# Editing an antibody Fv against ribonuclease VapC

Target, the bacterial ribonuclease VapC: MTVVVDASVVVAALVDDGPSGRWAERLLSSQAPAAPHLMPFEVGNILRRASRRGAVSDDIARLAHADLLDLDVELVGYEPLAARTWALRGSVTVYDAADVALAEGLAVPLATLDHRLARASGPRCAFRIPPAAD

Starting antibody Fv: VH: QVELVQSGAEVKKPGESLKISCKGSGYNFANYRIGWVRQAPGKGLEWMGIIYPDLGLARYSPSFQGQVTISADKSISTAYLQWSSLKASDTAMYYCARSNRTYKARRLAYWGQGTLVTVSS VL: DIALTQPASVSGSPGQSITISCTGTSSDVGDLKYVSWYQQHPGKAPKLMIYENSKRPSGVSNRFSGSKSGNTASLTISGLQAEDEADYYCSSFGIRNSGFVFGGGTKLTVL

Predicted complex (target, then binder):
């Protein structure tokens, strides 16, 4: 089954040892992930910031980046997403809108850790978020 | 033709150090991961960990974290497994194997011939 | 983390079909992901027989087939031959496990 993943899900799978990370790893391992071409750049920048602030070691960030390059993710360019991405700009950021546009276009859920995105009024796709800890 | 050739059998005493090797040929060594697998006499296969030769960094199975060092020298296409202080329980056959790069479908298609390590007083 | 359970032994007569099971038991992972199967003759390195649940590497006989249903993977050997007598291991891969997890192995005896 195909699922669109955003950068938050990919980072959690690569470096988060907690419940969100385990959920994200299972999702990436059990489904056919897709994302806009922006996703690797977003993940790289998140890893860079986490390393600079000491949230992950440099070694962990380097291993995570290598593992990102090994992920079997279908990447989609901006042009087929552009019209819907731009239409959503009043509801969500253009970065989030690209993920939403892809999920809508493929008629599949968007997986995200961002609860605000999952509740936003503009998107017409279903969402997958990690289950509540309770 | 992809080939992994391991160093020869070792007979050691407890407390001694040891470094065994796995030389890869027939492919770009730096582009693939090399894992290490232990098999104690009469027992099953146990995953030990994996080296990323291009980074010089390894990931370890929890059971082996802090017990061994996995490394590589990509200039000579060689991966290593080493102990600072051997125990009798380290007596086993040790295999290196090359992992493909696809995470969902990772597999070990190419194996070294094995290195028997015997640790006894 | 994932644990993979296999029967300790199975047996069959030449020409028969046999099946070896591999069941995942980890509470953190729902279904088994992609399963591989390895054959190991005494004194030899393991040989990859099946990957991605059901695919055969080049040079592996079509007598070997793999399948997966829910949390159980199966290796089936049809037309059993004496040379099939060996130990068989299933494996799976996980990011958090730093690599592969192997089942305990199954000794196949050809009667």
């Amino acid at each position: 089954m195909t699922v669109v993943v955003d950068a938050s899900v990919v980072v959690a799978a690569l470096v988060d040892d907690g419940p969100s990370g385990r959920w994200a790893e299972r999702l990436l391992s059990s489904q056919a992930p897709a994302a806009p071409h922006l996703m690797p750049f977003e993940v790289g920048n998140i890893l860079r910031r986490a390393s600079r602030r000491g949230a992950v070691s440099d070694d962990i960030a380097r291993l995570a980046h290598a593992d990102l390059l090994d992920l079997d993710v279908e990447l989609v360019g901006y042009e087929p997403l552009a019209a819907r991405t731009w239409a959503l700009r009043g509801s969500v950021t253009v970065y989030d809108a690209a993920d939403v546009a892809l999920a809508e276009g493929l008629a599949v859920p968007l997986a995200t850790l961002d609860h605000r995105l999952a509740r936003a009024s503009g998107p017409r796709c279903a969402f997958r978020i990690p289950p509540a800890a309770d | 033709q992809v080939e992994l050739v391991q160093s020869g059998a070792e007979v050691k005493k407890p407390g001694e150090s040891l470094k065994i090797s796995c030389k890869g040929s027939g492919y770009n060594f730096a582009n693939y991961r090399i894992g290490w697998v232990r098999q104690a006499p009469g027992k099953g296969l146990e995953w030990m960990g994996i080296i990323y030769p291009d980074l010089g960094l390894a990931r370890y199975s929890p059971s082996f974290q802090g017990q061994v060092t996995i490394s590589a020298d990509k200039s000579i296409s060689t991966a290593y497994l080493q102990w600072s202080s051997l125990k009798a329980s380290d007596t086993a056959m040790y295999y290196c194997a090359r992992s493909n790069r696809t995470y969902k479908a990772r597999r070990l298609a190419y194996w070294g011939q094995g290195t028997l390590v015997t640790v006894s007083s | 983390d994932i644990a993979l359970t296999q029967p300790a032994s199975v047996s069959g007569s030449p020409g028969q079909s046999i099946t070896i099971s591999c069941t995942g038991t980890s509470s953190d992972v729902g279904d088994l992901k992609y399963v591989s199967w390895y054959q190991q003759h005494p004194g030899k390195a393991p040989k990859l027989m099946i990957y991605e649940n059901s695919k055969r590497p080049s040079g592996v006989s079509n007598r070997f087939s793999g399948s997966k249903s829910g949390n159980t993977a199966s290796l089936t050997i049809s037309g059993l031959q004496a040379e099939d007598e060996a130990d068989y291991y299933c494996s799976s891969f996980g990011i958090r496990n730093s690599g592969f997890v192997f089942g305990g192995g199954t000794k196949l005896t050809v009667l």

Residues are numbered sequentially along each chain, without an antibody numbering scheme. The heavy chain faces a target helix where Leu63 and Ala66 lie among the charged Asp59, Arg62, Asp67 and Asp70, followed by a loop carrying Leu71 and Asp72. The light chain meets a second helical region around target Glu25 and Ser29.

Each candidate is made from, and compared with, the best design so far, called the parent. Every structure and every gain, loss or neutral effect described here is computed rather than measured.

## 1. Heavy-chain L57K

Heavy-chain Leu57, in CDR-H2, rests against target Asp59, Arg62 and Leu63. With lysine in its place, predicted binding is greatly reduced. No reliable pose emerges, but a positive charge probably sits poorly beside the target's arginine and leucine.

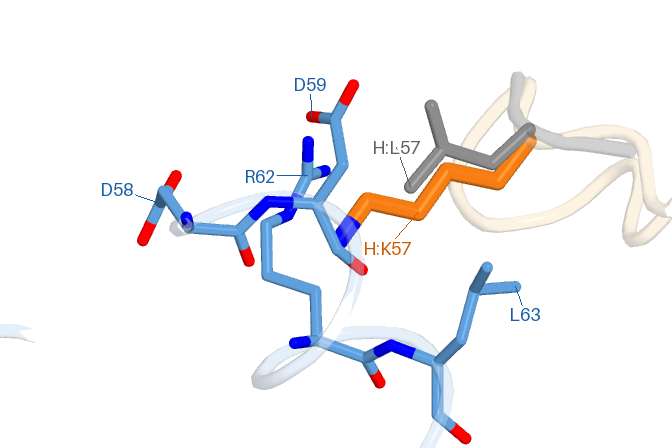
Heavy-chain L57K laid onto the parent's pose, with the old side chain gray, the new one orange, and target Asp58, Asp59, Arg62 and Leu63 blue. Each close-up shows one of several predicted models, with close polar atoms joined by dashes; the text goes by what most predictions agree on, which may be fewer bonds.

## 2. Heavy-chain L57I

L57I offers the same three target residues an isomer of leucine. This candidate is far inferior by the score, and its placement is uncertain. Since isoleucine is also hydrophobic but branches nearer the backbone, shape appears to matter here.

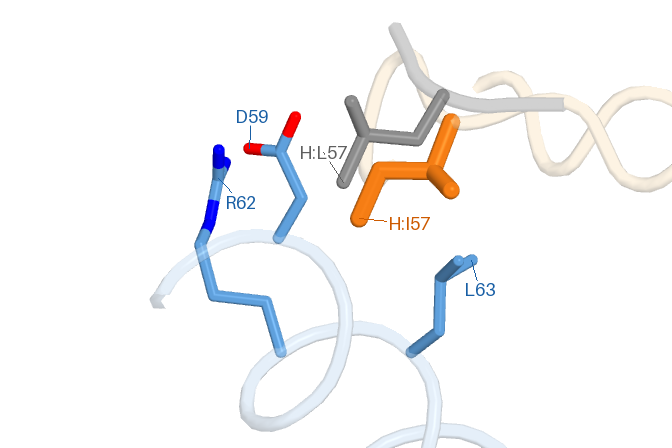
Heavy-chain L57I on the parent's pose, beside target Asp59, Arg62 and Leu63.

## 3. Heavy-chain R33G

R33G removes the CDR-H1 side chain that forms a salt bridge with target Asp70. Predicted affinity falls steeply. The complex cannot be modelled with confidence, though losing a charge partner for this acidic helix is a likely cause.

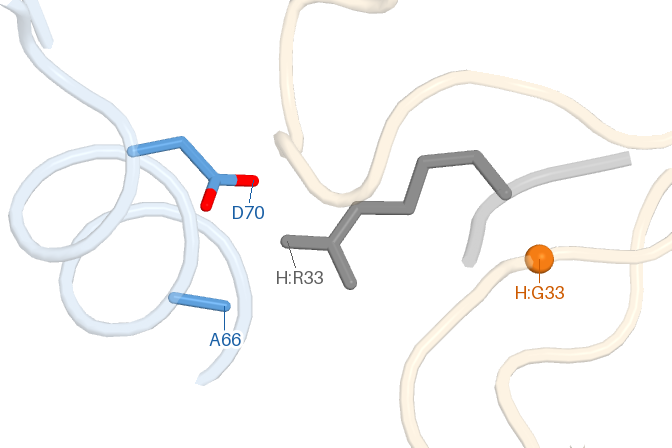
Heavy-chain R33G with target Ala66 and Asp70.

## 4. Heavy-chain R59I

Heavy-chain Arg59, in CDR-H2, lies against target Leu63 and pairs with Asp67. Isoleucine here is predicted to be severely damaging. Its contacts are uncertain, but a short nonpolar side chain cannot keep the salt bridge, which may explain the loss.

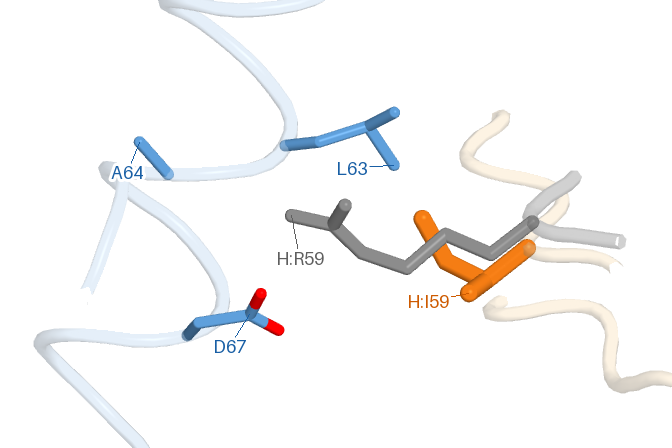
Heavy-chain R59I on the parent's pose, near target Leu63, Ala64 and Asp67.

## 5. Heavy-chain Y52F

Y52F takes the hydroxyl from a CDR-H2 tyrosine that touches target Leu63, Ala66 and Asp67 and hydrogen-bonds to the last. The edit is predicted to impair binding. Although no dependable pose results, the outcome suggests that the hydrogen bond adds something the ring alone cannot.

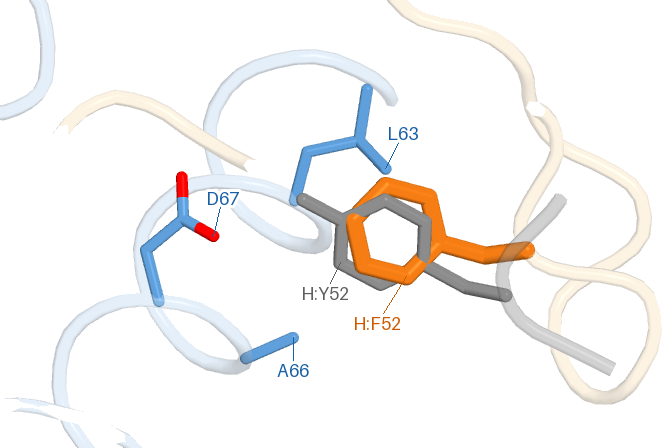
Heavy-chain Y52F with target Leu63, Ala66 and Asp67.

## 6. Heavy-chain L55S

Heavy-chain Leu55, also in CDR-H2, leans on target Arg62 and Leu63. When it becomes serine, predicted affinity falls sharply. The binding geometry is unresolved, but serine is probably too small and polar to cover the nonpolar parts of those side chains.

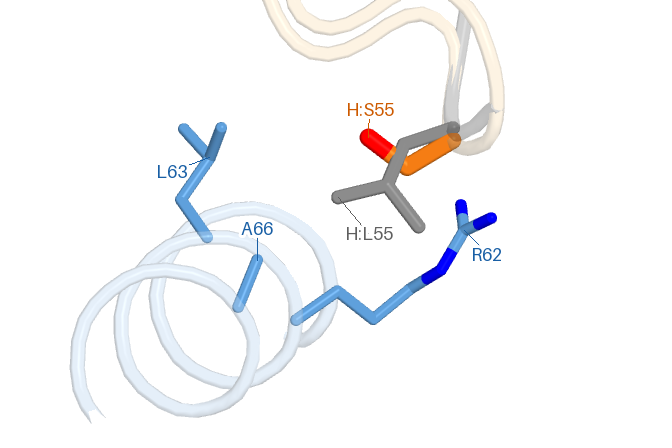
Heavy-chain L55S on the parent's pose, beside target Arg62, Leu63 and Ala66.

## 7. Heavy-chain L57H

L57H puts an imidazole ring where leucine meets target Asp59, Arg62 and Leu63. Predicted binding is strongly reduced, with no trustworthy pose. Three quite different replacements now point to a need for both leucine's shape and its nonpolar character.

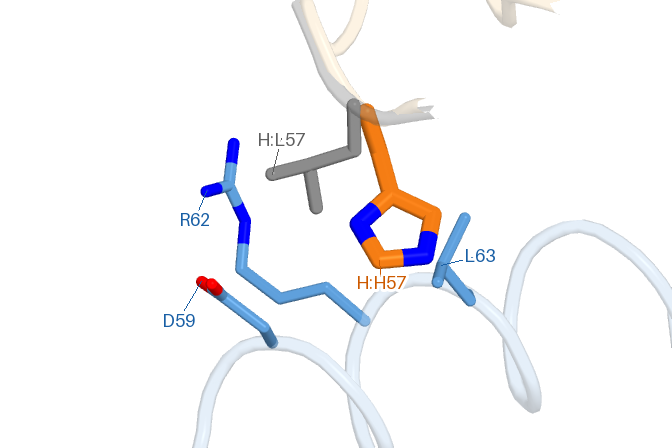
Heavy-chain L57H on the parent's pose, near target Asp59, Arg62 and Leu63.

## 8. Light-chain I95K

Light-chain Ile95, in CDR-L3, sits against target Glu25 and hydrogen-bonds to it through its own backbone. The lysine candidate is far inferior by the score and cannot be placed reliably. Isoleucine's compact packing may be worth more than a positive charge near the glutamate.

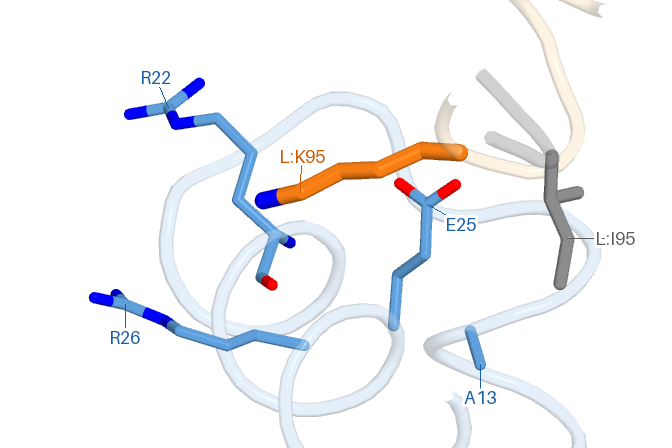
Light-chain I95K on the parent's pose, with target Ala13, Arg22, Glu25 and Arg26.

## 9. Heavy-chain K104F

K104F replaces a CDR-H3 lysine that touches target Asp72. Predicted binding is reduced. Phenylalanine keeps that contact and also reaches target Leu28 and Leu71. However, heavy-chain Tyr103 loses its packing against target Asp70 and Leu71, as does heavy-chain Tyr52 against target Asp67. The ring seems to gain its contacts at other residues' expense.

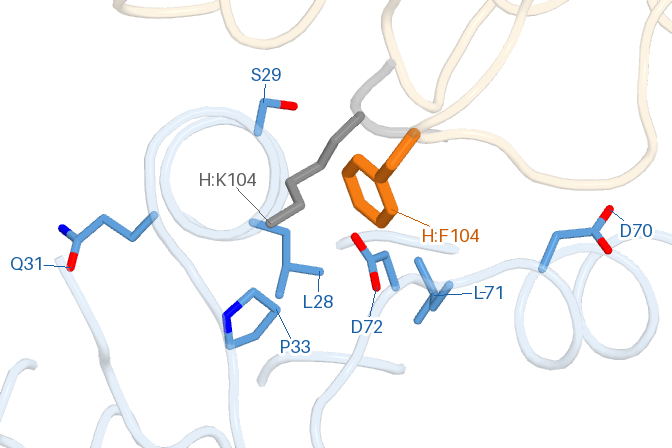
Heavy-chain K104F among target residues including Leu28, Asp70, Leu71 and Asp72.

## 10. Heavy-chain A58I

A58I enlarges a CDR-H2 alanine that only grazes target Leu63. It is predicted to be highly damaging, and the pose is uncertain. Direct contacts do not explain this, but the added bulk might disturb neighbouring heavy-chain Leu57 and Arg59.

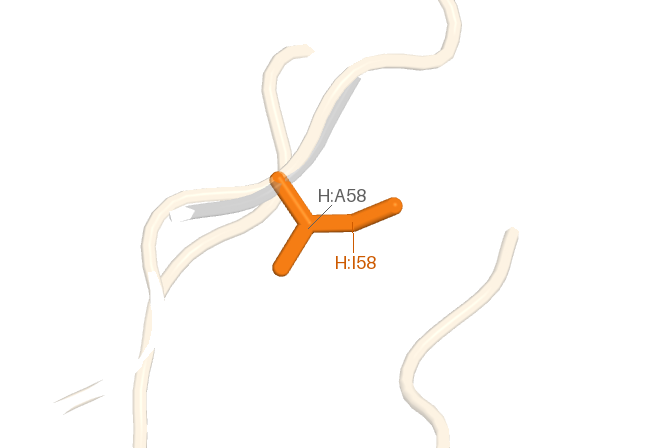
Heavy-chain A58I, with no target residue near enough to be drawn.

## 11. Light-chain G94V

Light-chain Gly94, in CDR-L3, makes marginal contact with target Glu25. With valine there, predicted binding is essentially unchanged, and the parent stays. Valine's contact is just as faint, so the side chain apparently fits without contributing.

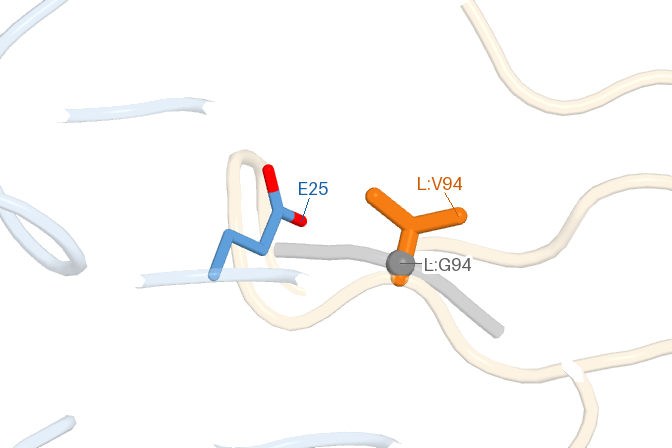
Light-chain G94V with target Glu25.

## 12. Heavy-chain L55E

L55E brings a carboxylate to where leucine covers target Arg62 and Leu63. It is predicted to impair binding severely. No firm pose shows whether glutamate pairs with the arginine. As with serine, the loss of hydrophobic packing is the likely cost.

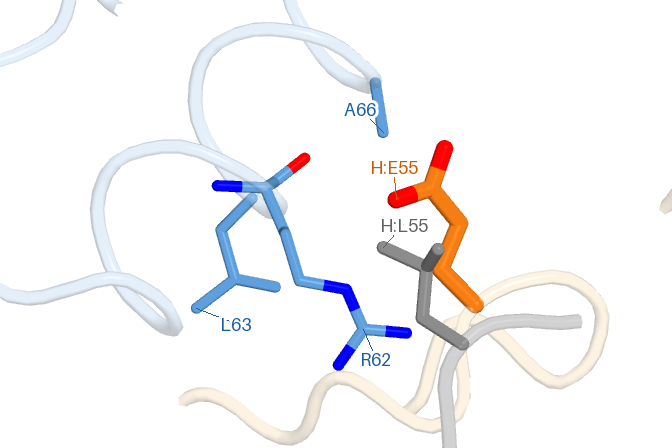
Heavy-chain L55E on the parent's pose, beside target Arg62, Leu63 and Ala66.

## 13. Heavy-chain T102G

T102G removes the side chain of a CDR-H3 threonine that just brushes target Asp70. Predicted affinity rises sharply, and this candidate becomes the parent.

Glycine itself hardly touches the target, but its neighbours rearrange. Heavy-chain Tyr103 gives up packing against target Asp70 and Leu71, settles against target Ser29 and hydrogen-bonds to that residue's backbone. It also gains a backbone-to-backbone hydrogen bond with target Asp70, while heavy-chain Arg101 loses its salt bridge to the same aspartate. Glycine allows backbone angles that threonine resists, which may let the loop seat itself better.

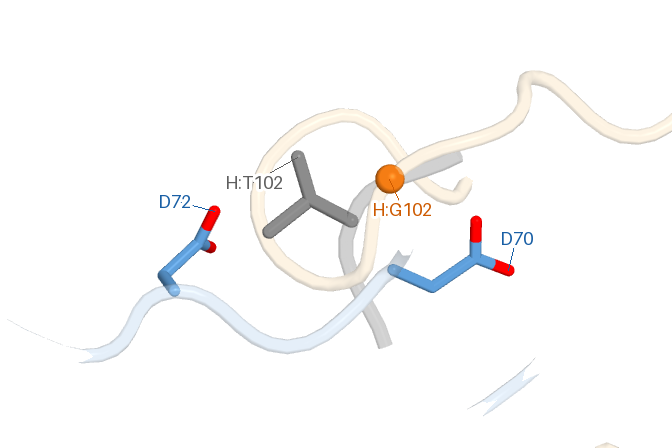
Heavy-chain T102G with target Asp70 and Asp72.

## 14. Light-chain K33R

In the new parent, light-chain Lys33 of CDR-L1 touches target Ser29, Ser30 and Gln31 and hydrogen-bonds to the backbone of the last. With arginine, predicted binding is improved, so K33R is carried forward alongside heavy-chain T102G.

The arginine lies along target Ser29 through Ala32, hydrogen-bonds to the backbone of target Leu28, and makes a backbone-to-backbone bond with target Ser29. Elsewhere, the backbone of light-chain Asp31 bonds to target Ser30 and light-chain Arg96 reaches target Val15, although heavy-chain Tyr103 loses its bond to target Ser29. Since the charge is the same, the gain plausibly comes from the broader guanidinium group and its extra hydrogen-bond donors.

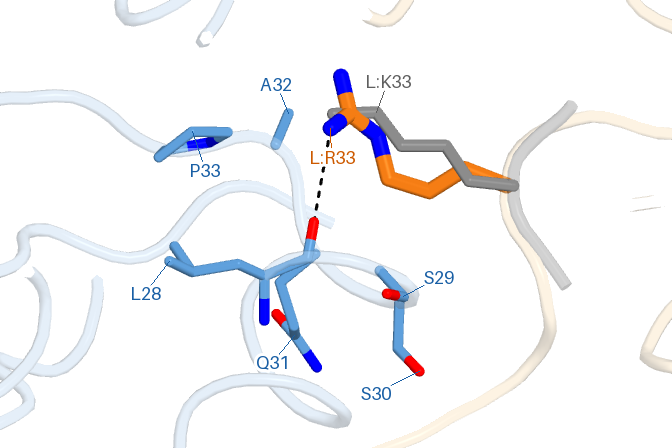
Light-chain K33R with target Leu28 through Pro33.

## 15. Light-chain L32D

L32D makes an acid of a CDR-L1 leucine that scarcely reaches target Ser29. Predicted affinity falls. Aspartate touches target Ser30, heavy-chain Arg106 gains a salt bridge to target Asp70, and light-chain Arg96 meets target Asp17. But light-chain Arg33 loses its backbone bond to target Ser29 and its packing against Ser29 and Ser30, which probably outweighs those additions.

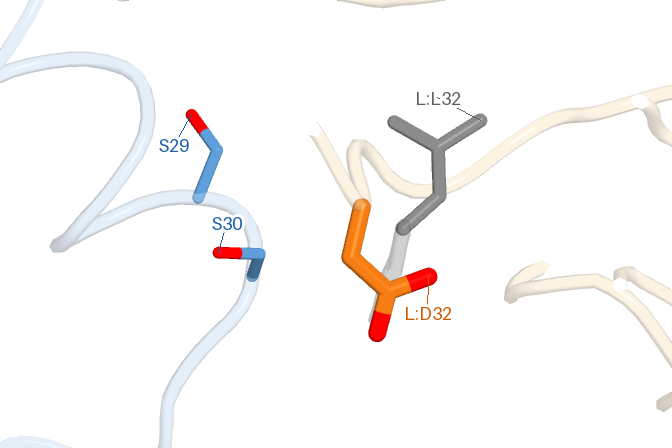
Light-chain L32D with target Ser29 and Ser30.

## 16. Light-chain G94A

G94A adds a methyl group to the CDR-L3 glycine, which now skims target Glu25 and Ser29. The candidate is inferior by the score. Alanine retains only the faint glutamate contact, light-chain Asp31 loses its bond to target Ser30, and light-chain Arg96 leaves target Val15. Size alone is a poor explanation, because the larger valine is tolerated in the starting design. The difference may lie in the changed parent.

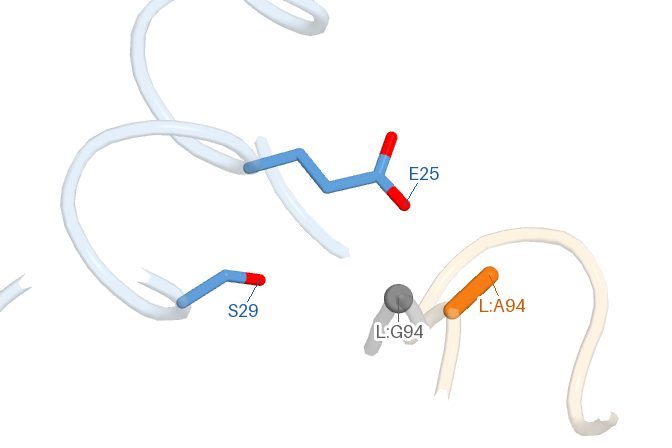
Light-chain G94A with target Glu25 and Ser29.

## 17. Heavy-chain R59W

R59W sets an indole ring where arginine touches target Leu63 and pairs with Asp67. Predicted binding is greatly reduced. Tryptophan keeps the leucine contact but not the salt bridge, and the pose shifts. Heavy-chain Arg33 now pairs with target Asp67, while light-chain Asp31 and Arg33 lose contacts along target Ser29 to Gln31. Together with R59I, this suggests that hydrophobic packing cannot replace the charge pair at this position.

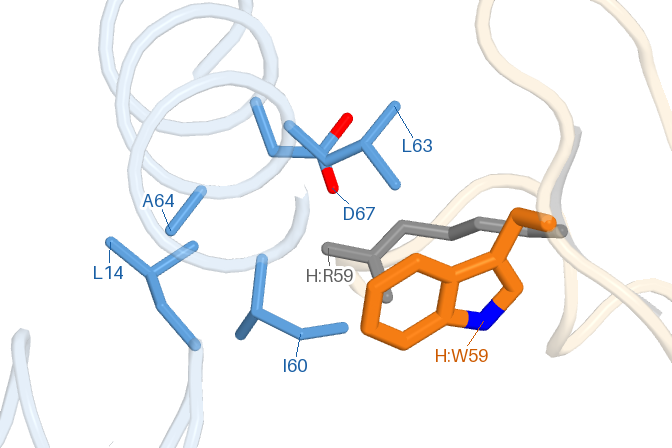
Heavy-chain R59W among target residues including Leu63, Ala64 and Asp67.

## The final design and what the target wants

The best design carries heavy-chain T102G + light-chain K33R. Its predicted binding is greatly improved over the start, and its interface is modelled with confidence.

Final sequence: VH: QVELVQSGAEVKKPGESLKISCKGSGYNFANYRIGWVRQAPGKGLEWMGIIYPDLGLARYSPSFQGQVTISADKSISTAYLQWSSLKASDTAMYYCARSNRGYKARRLAYWGQGTLVTVSS VL: DIALTQPASVSGSPGQSITISCTGTSSDVGDLRYVSWYQQHPGKAPKLMIYENSKRPSGVSNRFSGSKSGNTASLTISGLQAEDEADYYCSSFGIRNSGFVFGGGTKLTVL

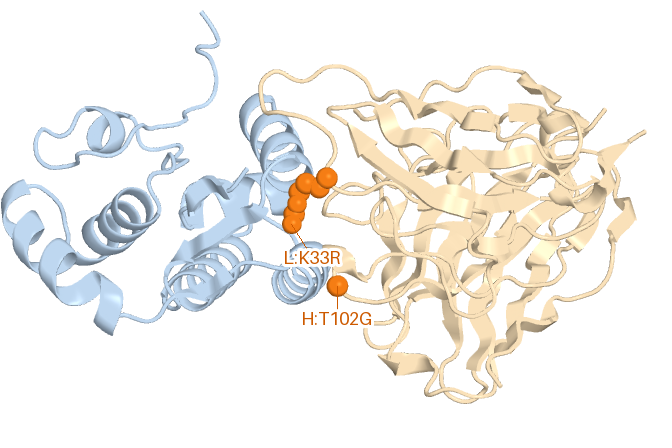
The whole final complex, with the target pale blue, the antibody pale orange and the side chains that differ from the start as orange spheres.

Along the target's acidic helix, the predictions favor well-fitted nonpolar side chains flanked by partners for the aspartates. That means leucines at heavy-chain 55 and 57 against target Arg62 and Leu63, heavy-chain Tyr52 and Arg59 for target Asp67, and heavy-chain Arg33 for target Asp70. Heavy-chain Arg101 also pairs with target Asp70 in the final model. In CDR-H3, they favor glycine at heavy-chain 102 and lysine over phenylalanine at 104.

On the light chain, the predictions favor arginine at 33, where it can reach the target backbone at the end of a helix, and isoleucine at 95, which finally touches target Glu25, Leu28 and Leu71. Light-chain Val29 lies against target Trp23, Arg26 and Leu27, and light-chain Arg96 forms salt bridges with target Asp17 and Glu25, though no candidate tests either position.

The predictions argue against making the hydrophobic contacts polar or charged, reshaping heavy-chain Leu57, and removing the aspartate partners in CDR-H1 and CDR-H2. They also disfavor bulk at heavy-chain 58, aspartate at light-chain 32 and alanine at light-chain 94, all positions that hardly touch the target but adjoin residues that do.